# Antibody substitutions against a Nitrosocosmicus monooxygenase

The target is antibiotic biosynthesis monooxygenase from Nitrosocosmicus.

Target sequence: MSTPNNQVRVIVLINAKEGKKQELLDLFMPLINPPRKREGNISYTFNSSIEDPNELLFDEVWESKEAYDKHYNSQESVELRAKVQNLVSKPIEFKLFREITAS

Starting antibody Fv, numbered sequentially along each chain: VH: QVQLQESGAEVMKPGASVKISCKATGYTESYGYYEWMKQRPGGGLEYIGEIVPYNGYIYYNEKFKGKATFTADTSSNTAYMQLSSLTSEDSAVYYCARSDYNGTYWGQGTTLTVSS VL: DIELTQSPATLSVTPGDSVSLSCRASQSVSWLLHWYQQKSHEPPRLLIKYTSSRQSGIPSRFSGSGSGTDFTLSINSVETEDFGMYFCGQSYNDLKTFGGGTKLEIK

The two are predicted to dock like this:
């Protein structure tokens, strides 16, 4: 039985400064579809918190950590992080996980 | 170093079809995506669309739907664009470009001449 | 379609001059505006990506600025190899579009 033992899930938590949420959305939204067509990406969704209107989340699944690292270190990603750093109330969190499956 | 090689210049009659190839060399990985552009003599660039071989995503500029068809062969790192029902309006230089996380690279261009 | 309008259409300069080329979008393209150079009978070459990111191998005399709808490519101390056509292009949506170009020529 094959397993997706190299796959990683990445949770990115973003906290907008008060009054800056729309500006953040304007930076991210044009990129959501193109990231989904990138090699090594399995899924890529951008979510708004039901509980905190200023909290946003990317839920990403990549074929491997290497694939994710290439995306994270891409010029597009570096430029995006530089543009958003003054729009967030705290540093963006990037958390990497592996799925725990029942057998 | 990445290089993109397009197929050679084509002289075609109205009503025919042509298939332009774009082969990427210098990569050992099977990822990235291809874009196609049209440029008439003395004119600007016009975007035809893109193909992502990894997941099969294809986008066509509405102006080129029915005119252009994209395919790709990941085993040979080659993308293709077929142009159908050729008219003189299709005479142009056609460029492919390949993008990945490291950058964007353009082919040398394929000159298409459609004459009766 | 997002229309990109470049001005001026032609810019005649002496080597050593500094110049600015303008690109205006019909609607916001955020930061997703790029600059290309094209010399006669050659494919376009990407100079600046994402408004201000100079690509590898591009001289530091090239710089980009702007946001939203108004963008500028600056060339400080133009050199003879800089003459040619310059296009802006946007990747804000799936339908990418290009400006009509600015011809940089020797006075």
């Amino acid at each position: 039985m094959s397993t997706p033992n190299n796959q990683v899930r990445v949770i990115v938590l973003i906290n907008a400064k008060e009054g800056k949420k729309q500006e953040l959305l304007d930076l991210f939204m044009p990129l959501i579809n193109p990231p989904r067509k990138r090699e090594g990406n399995i899924s890529y969704t951008f979510n708004s918190s039901i509980e905190d209107p200023n909290e946003l989340l990317f839920d990403e699944v990549w074929e491997s950590k290497e694939a994710y690292d290439k995306h994270y270190n891409s010029q597009e990603s570096v430029e995006l992080r530089a543009k958003v750093q003054n729009l967030v109330s705290k540093p963006i969190e990037f958390k990497l996980f592996r799925e725990i499956t029942a057998s | 170093q990445v290089q993109l090689q397009e197929s050679g210049a084509e002289v075609m009659k109205p009503g025919a079809s042509v298939k332009i190839s774009c082969k990427a060399t210098g990569y050992t990985e099977s990822y990235g995506y291809y874009e196609w552009m049209k440029q008439r003599p003395g004119g600007g660039l016009e975007y035809i669309g893109e193909i992502v071989p990894y997941n099969g995503y294809i986008y066509y500029n509405e102006k080129f739907k029915g005119k252009a068809t994209f395919t790709a062969d990941t085993s040979s790192n080659t993308a293709y664009m077929q142009l159908s029902s050729l008219t003189s309006e299709d005479s142009a230089v056609y460029y492919c470009a390949r993008s990945d996380y490291n950058g964007t690279y353009w082919g040398q261009g394929t000159t298409l001449t459609v004459s009766s | 379609d997002i229309e990109l309008t470049q001005s001026p259409a032609t810019l005649s300069v002496t080597p050593g001059d500094s110049v600015s080329l303008s690109c205006r979008a019909s609607q916001s393209v955020s930061w997703l505006l790029h600059w290309y150079q094209q010399k006669s009978h050659e494919p376009p070459r990407l100079l600046i990506k994402y408004t201000s990111s100079r690509q590898s191998g591009i001289p530091s005399r090239f710089s980009g600025s702007g946001s939203g709808t108004d963008f500028t490519l600056s060339i400080n101390s133009v050199e003879t190899e800089d003459f040619g056509m310059y296009f802006c292009g946007q990747s804000y949506n799936d339908l990418k579009t290009f400006g009509g170009g600015t011809k940089l020529e020797i006075k």

All structures and binding changes here are computed predictions, not measurements.

## Heavy-chain Y54K

Could Y54K cost the binder some of its grip on the target?

Prediction: No, the grip stays about as before. In CDR-H2, Tyr54 lies against target Glu39 and Gly40, whereas lysine forms a salt bridge with target Glu63. Heavy-chain Ser30 also loses a hydrogen bond to Glu39, so gain and losses may cancel. The starting antibody remains the working design.

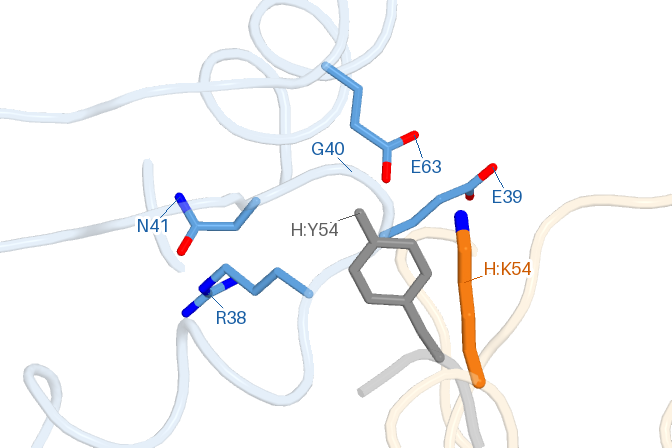
Heavy-chain Y54K near target Glu39, Gly40 and Glu63, with the old side chain gray, the new one orange and target residues blue. The close-ups each come from a single predicted structure, whose polar contacts are dashed; the description keeps to bonds found in a majority of the models.

## Heavy-chain N55K and N102D, light-chain Y50L

Do these substitutions improve binding?

Prediction: Yes, and this mutant becomes the working design. Heavy-chain Lys55 keeps asparagine's hydrogen bond to the target's Arg36 backbone and adds one to the Asn41 backbone. Position 102 makes no lasting contact either way.

In CDR-L2, Tyr50 covers target Gln75, Glu76 and Glu79, while leucine meets only Glu76, which gains a salt bridge with light-chain Lys49. Heavy-chain Glu29 loses its bridge to target Lys70, and light-chain Ser53 its bond to Gln75. No single substitution can take the credit.

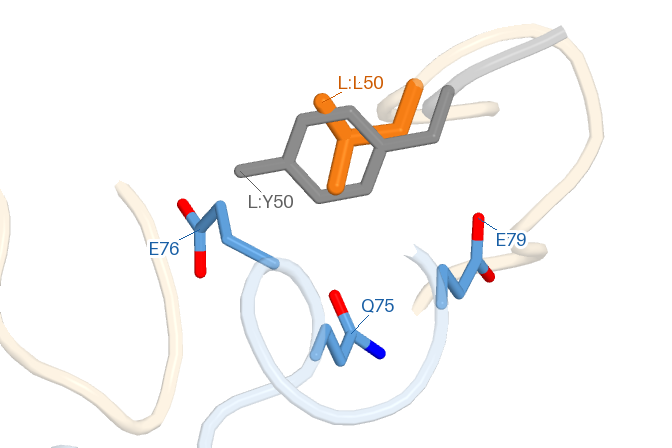
Light-chain Y50L beside target Gln75, Glu76 and Glu79.

## Heavy-chain S99I

Would you expect S99I to destabilise the complex?

Prediction: No, stability likely stays the same. Ser99 in CDR-H3 only grazes target Arg38, and isoleucine finds no consistent partner, so little seems at stake. The working design keeps serine.

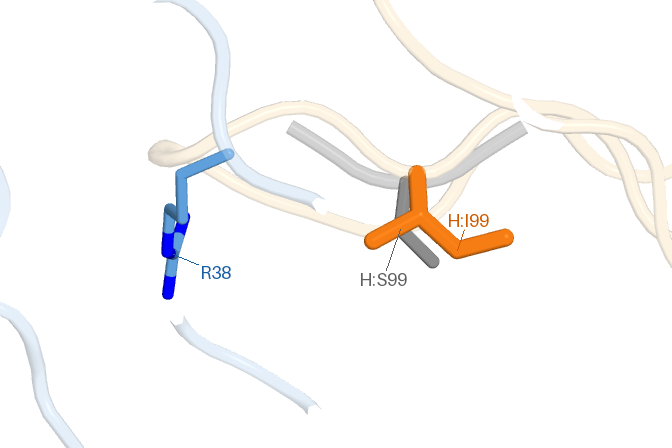
Heavy-chain S99I near target Arg38.

## Light-chain L50Q

Does L50Q render the binder less effective?

Prediction: Yes, less effective, so leucine stays. Both side chains touch target Glu76. Hydrogen bonds appear elsewhere, but heavy-chain Tyr54 loses its packing against target Glu39, as does light-chain Trp31 against target Glu79. The new polar contacts apparently fail to repay that loss.

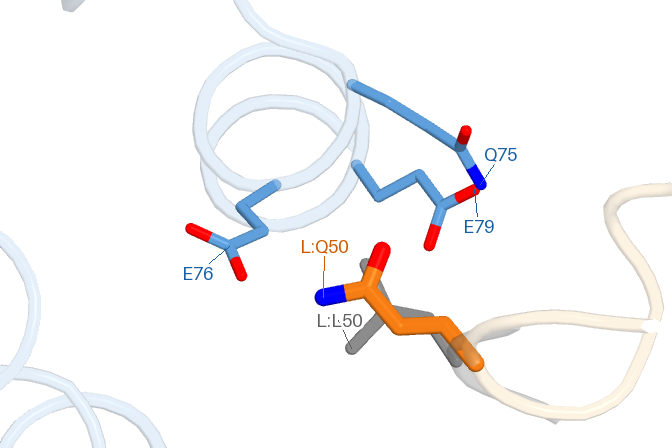
Light-chain L50Q beside target Gln75, Glu76 and Glu79.

## Light-chain W31R

Could W31R loosen the binder's grip?

Prediction: Yes, greatly, so tryptophan stays. In CDR-L1, Trp31 spreads across the target's helical residues Leu27, Leu31, Glu79, Leu80 and Lys83. Charged arginine is probably a poor replacement for a broad ring among leucines, although the mutant cannot be placed reliably enough to read its contacts.

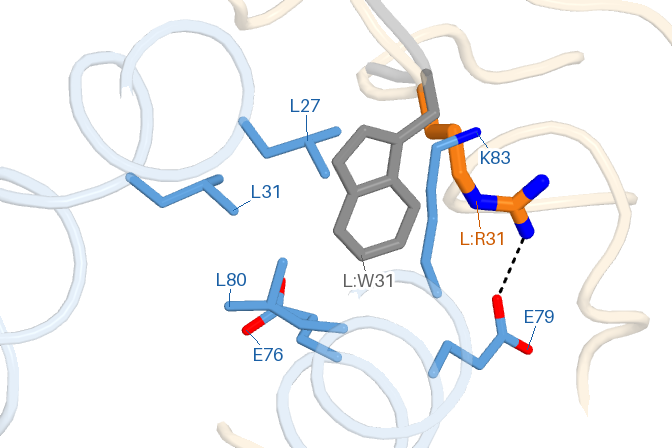
Light-chain W31R with target Leu27, Leu31, Glu79, Leu80 and Lys83.

## Heavy-chain D100E and Y101N, light-chain L32Y and R54L

Does this combination improve binding?

Prediction: No, it makes binding worse and is dropped. In CDR-H3, Tyr101 contacts target Arg38, Lys70, His71 and Ser74, while asparagine retains only Lys70. Heavy-chain position 100 and light-chain position 54 remain marginal.

Light-chain Tyr32 keeps leucine's contacts with target Pro30 and Leu31 and bonds to the target's Leu27 backbone, but neighbouring Trp31 loses Leu31. Removing the Tyr101 ring is a plausible cause, though it is not tested alone.

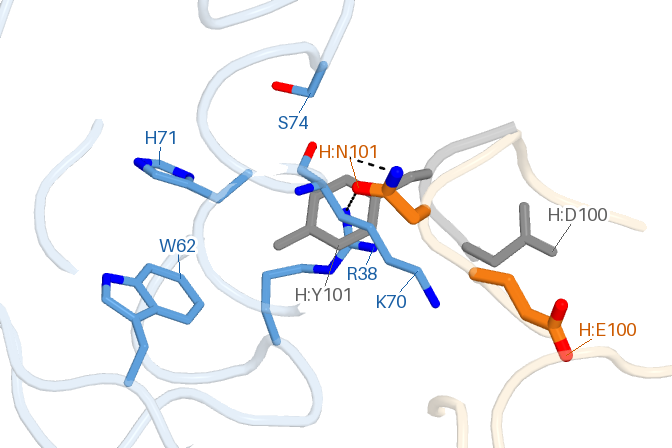
Heavy-chain Y101N and D100E near target Arg38, Lys70, His71 and Ser74.

## Heavy-chain K55L, light-chain Q55T and Y92M

Would you expect these substitutions to destabilise the complex?

Prediction: Yes, it is likely destabilised, and the working design stands. Heavy-chain Leu55 rests against target Lys37 but cannot make lysine's hydrogen bonds to the Arg36 and Asn41 backbone. Light-chain Thr55 loses glutamine's bond to target Gln75, while Met92 preserves tyrosine's contact with target Pro30. The lost backbone bonds may matter, but the effects cannot be separated.

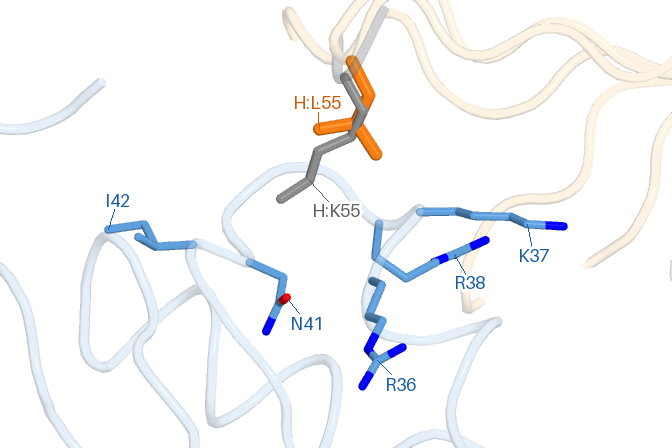
Heavy-chain K55L near target Arg36, Lys37 and Asn41.

## Light-chain L50A

Does L50A make the antibody a less effective binder?

Prediction: Yes, less effective, and leucine is retained. Alanine gives up the contact with target Glu76 and only brushes Glu79. Together with L50Q, this suggests that the helix surface here favors some nonpolar bulk.

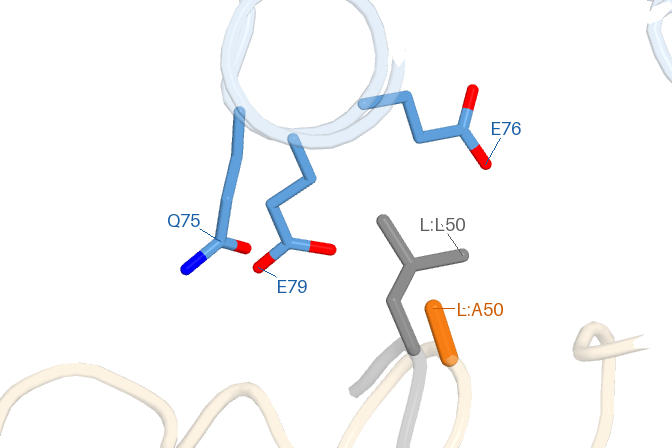
Light-chain L50A beside target Gln75, Glu76 and Glu79.

## Heavy-chain V52G

Could V52G cost the binder some grip?

Prediction: No, the grip is roughly unchanged. Glycine in CDR-H2 loses most of valine's contact with target Lys37. In possible compensation, heavy-chain Glu29 regains its salt bridge with target Lys70, and heavy-chain Tyr31 adds contacts with target Arg38 and Gly40. The substitution is not carried forward.

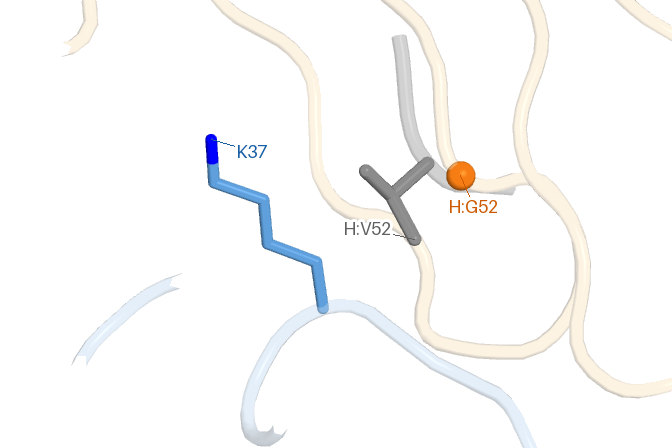
Heavy-chain V52G near target Lys37.

## Heavy-chain S30H, light-chain W31V and Y92L

Do these substitutions improve binding?

Prediction: No, they make it much worse and are discarded. Light-chain Val31 reaches only target Leu27, leaving most of tryptophan's patch uncovered. Heavy-chain His30 loses serine's backbone hydrogen bond to target Glu39, while light-chain Leu92 still meets target Pro30. Given W31R, the missing tryptophan is the leading suspect, though the others may contribute.

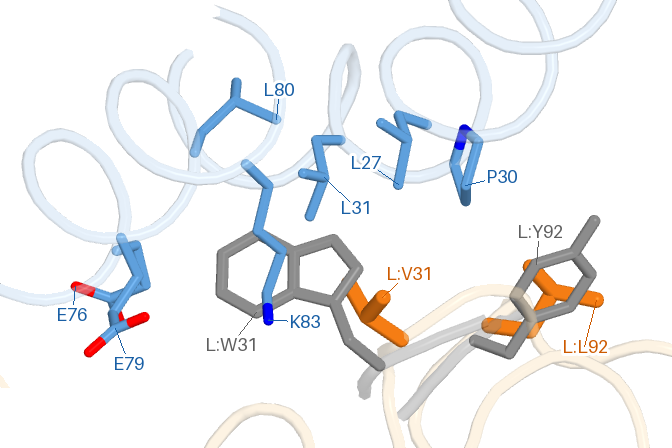
Light-chain W31V and Y92L with target Leu27, Pro30, Leu31 and Leu80.

## Heavy-chain Y33K and S99T, light-chain Y92E

Would you expect this set to destabilise the complex?

Prediction: Yes, likely severely, so it is not kept. It removes heavy-chain Tyr33 from target Lys37 and light-chain Tyr92 from target Pro30, while Ser99 has only a faint contact to lose. Placing lysine beside lysine and glutamate against proline could both be unfavorable, but without a dependable model of the complex this is conjecture.

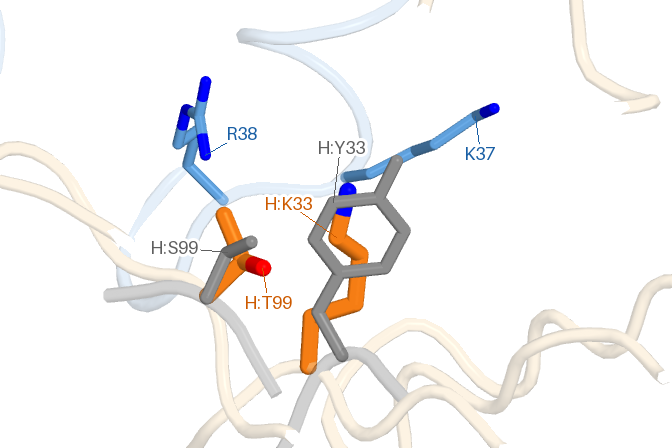
Heavy-chain Y33K and S99T with target Lys37 and Arg38.

## Heavy-chain E50T and K55Q, light-chain W31H

Do these substitutions render the binder less effective?

Prediction: Yes, far less effective, and the working design is unchanged. They replace heavy-chain Glu50, which forms a salt bridge with target Lys37, along with the backbone-bonding Lys55 and the large ring of light-chain Trp31. The mutant's binding arrangement is uncertain, so the damage cannot be apportioned.

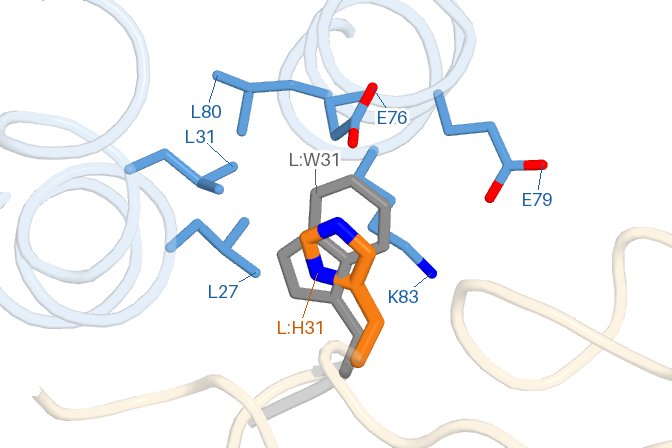
Light-chain W31H, laid onto the working design's pose, near target Leu27, Leu31, Glu79 and Leu80.

## Light-chain Q55S

Could Q55S weaken the binder's grip?

Prediction: No, the grip tightens, and this becomes the working design. Serine in CDR-L2 gives up glutamine's hydrogen bond to target Gln75. Meanwhile, target Glu79 gains a hydrogen bond from light-chain Trp31 and contact with light-chain Leu50. The smaller residue may let the light chain settle better against the helix in this background.

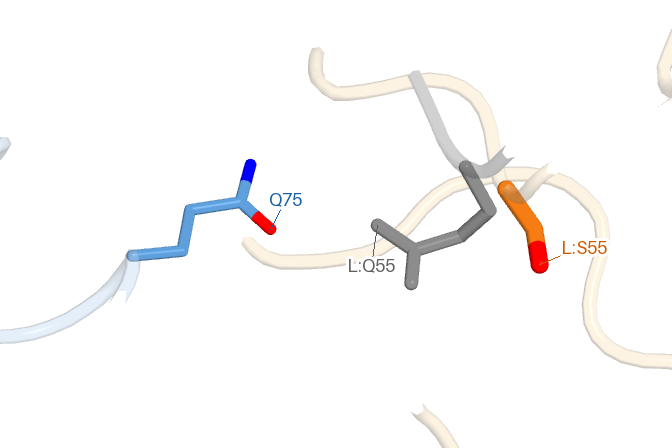
Light-chain Q55S near target Gln75.

## Heavy-chain G103N

Does G103N improve binding?

Prediction: Yes, and it joins the working design. Neither glycine nor asparagine at this CDR-H3 position consistently touches the target, so the contacts do not explain the gain.

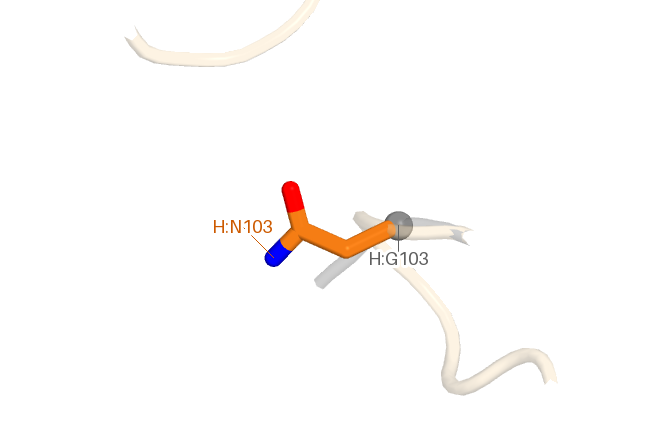
Heavy-chain G103N, with no target residue close enough to be drawn.

## Heavy-chain E29S, Y54Q and S99I, light-chain S55Q

Would you expect this combination to destabilise the complex?

Prediction: No, it is likely stabilised, and all four substitutions are carried forward. Heavy-chain positions 29 and 99 still only skim target Glu39 and Arg38, respectively, and Gln54 loses tyrosine's contact with Glu39. Light-chain position 55 returns to glutamine without regaining its hydrogen bond.

Elsewhere, heavy-chain Tyr31 trades a backbone bond with Glu39 for bonds to the target's Lys37 and Arg38 backbone, and heavy-chain Asp102 reaches target Ser74. Heavy-chain Glu50 and Val52 lose packing against Lys37. The benefit may come from this rearrangement, but it cannot be assigned to one substitution.

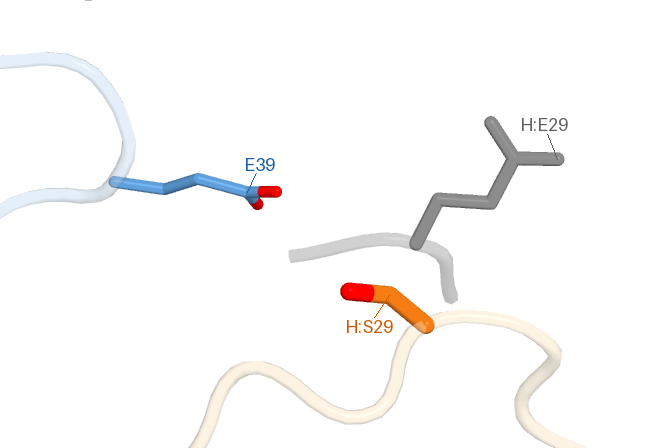
Heavy-chain E29S near target Glu39.

## Heavy-chain Y57F

Does Y57F render the binder less effective?

Prediction: No, about equally effective. Either ring in CDR-H2 lies against target Lys37, suggesting that the hydroxyl is dispensable. The working design keeps tyrosine.

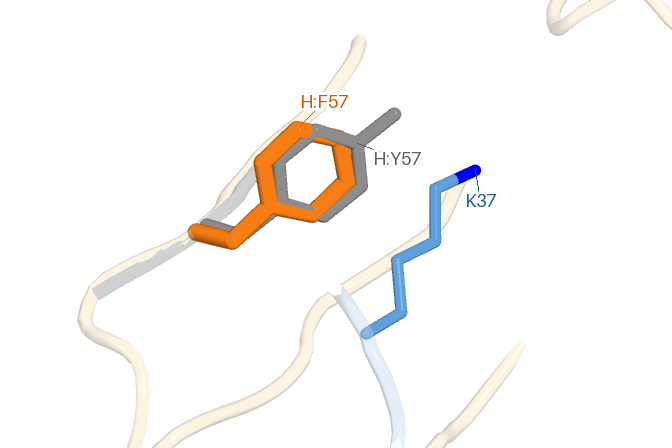
Heavy-chain Y57F beside target Lys37.

## What this target wants from a binder

The best design is predicted to bind far better than the start, with a confidently modelled interface. It carries heavy-chain E29S, Y54Q, N55K, S99I, N102D and G103N, plus light-chain Y50L.

Final sequence: VH: QVQLQESGAEVMKPGASVKISCKATGYTSSYGYYEWMKQRPGGGLEYIGEIVPQKGYIYYNEKFKGKATFTADTSSNTAYMQLSSLTSEDSAVYYCARIDYDNTYWGQGTTLTVSS VL: DIELTQSPATLSVTPGDSVSLSCRASQSVSWLLHWYQQKSHEPPRLLIKLTSSRQSGIPSRFSGSGSGTDFTLSINSVETEDFGMYFCGQSYNDLKTFGGGTKLEIK

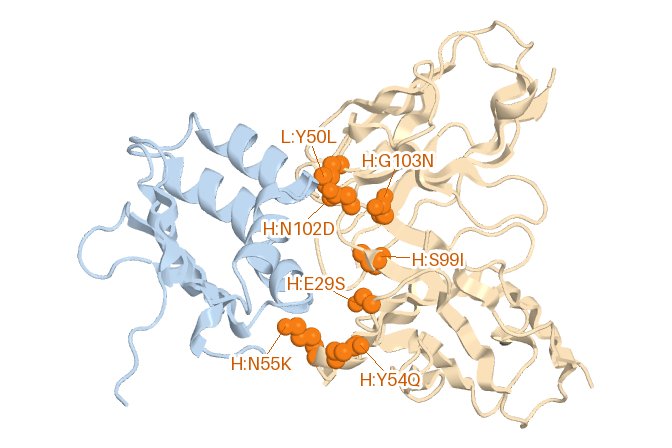
The final complex, with the target pale blue, the binder pale orange and side chains that differ from the start as orange spheres.

On the light chain, the predictions most clearly favor Trp31, a large aromatic over target Leu27, Leu31 and Leu80. They also prefer leucine to alanine or glutamine at position 50, beside target Glu76. Leu32 and Tyr92 supply nonpolar cover for target Pro30.

On the heavy chain, the favored design surrounds target Lys37 with the rings of Tyr33 and Tyr57 and the charge of Glu50, helped by light-chain Asp94. Heavy-chain Tyr31 and Lys55 donate hydrogen bonds to the target backbone between Lys37 and Asn41, while the Tyr101 ring spans target Arg38, Lys70, His71 and Ser74. These preferences are less certain, resting mostly on contacts and combined substitutions. Heavy-chain positions 52, 54 and 99 tolerate the single substitutions tried, and position 57 accepts phenylalanine.

The predictions argue against shrinking or charging light-chain Trp31, stripping rings from the other central contacts, or assuming that an added hydrogen bond will make up for lost packing.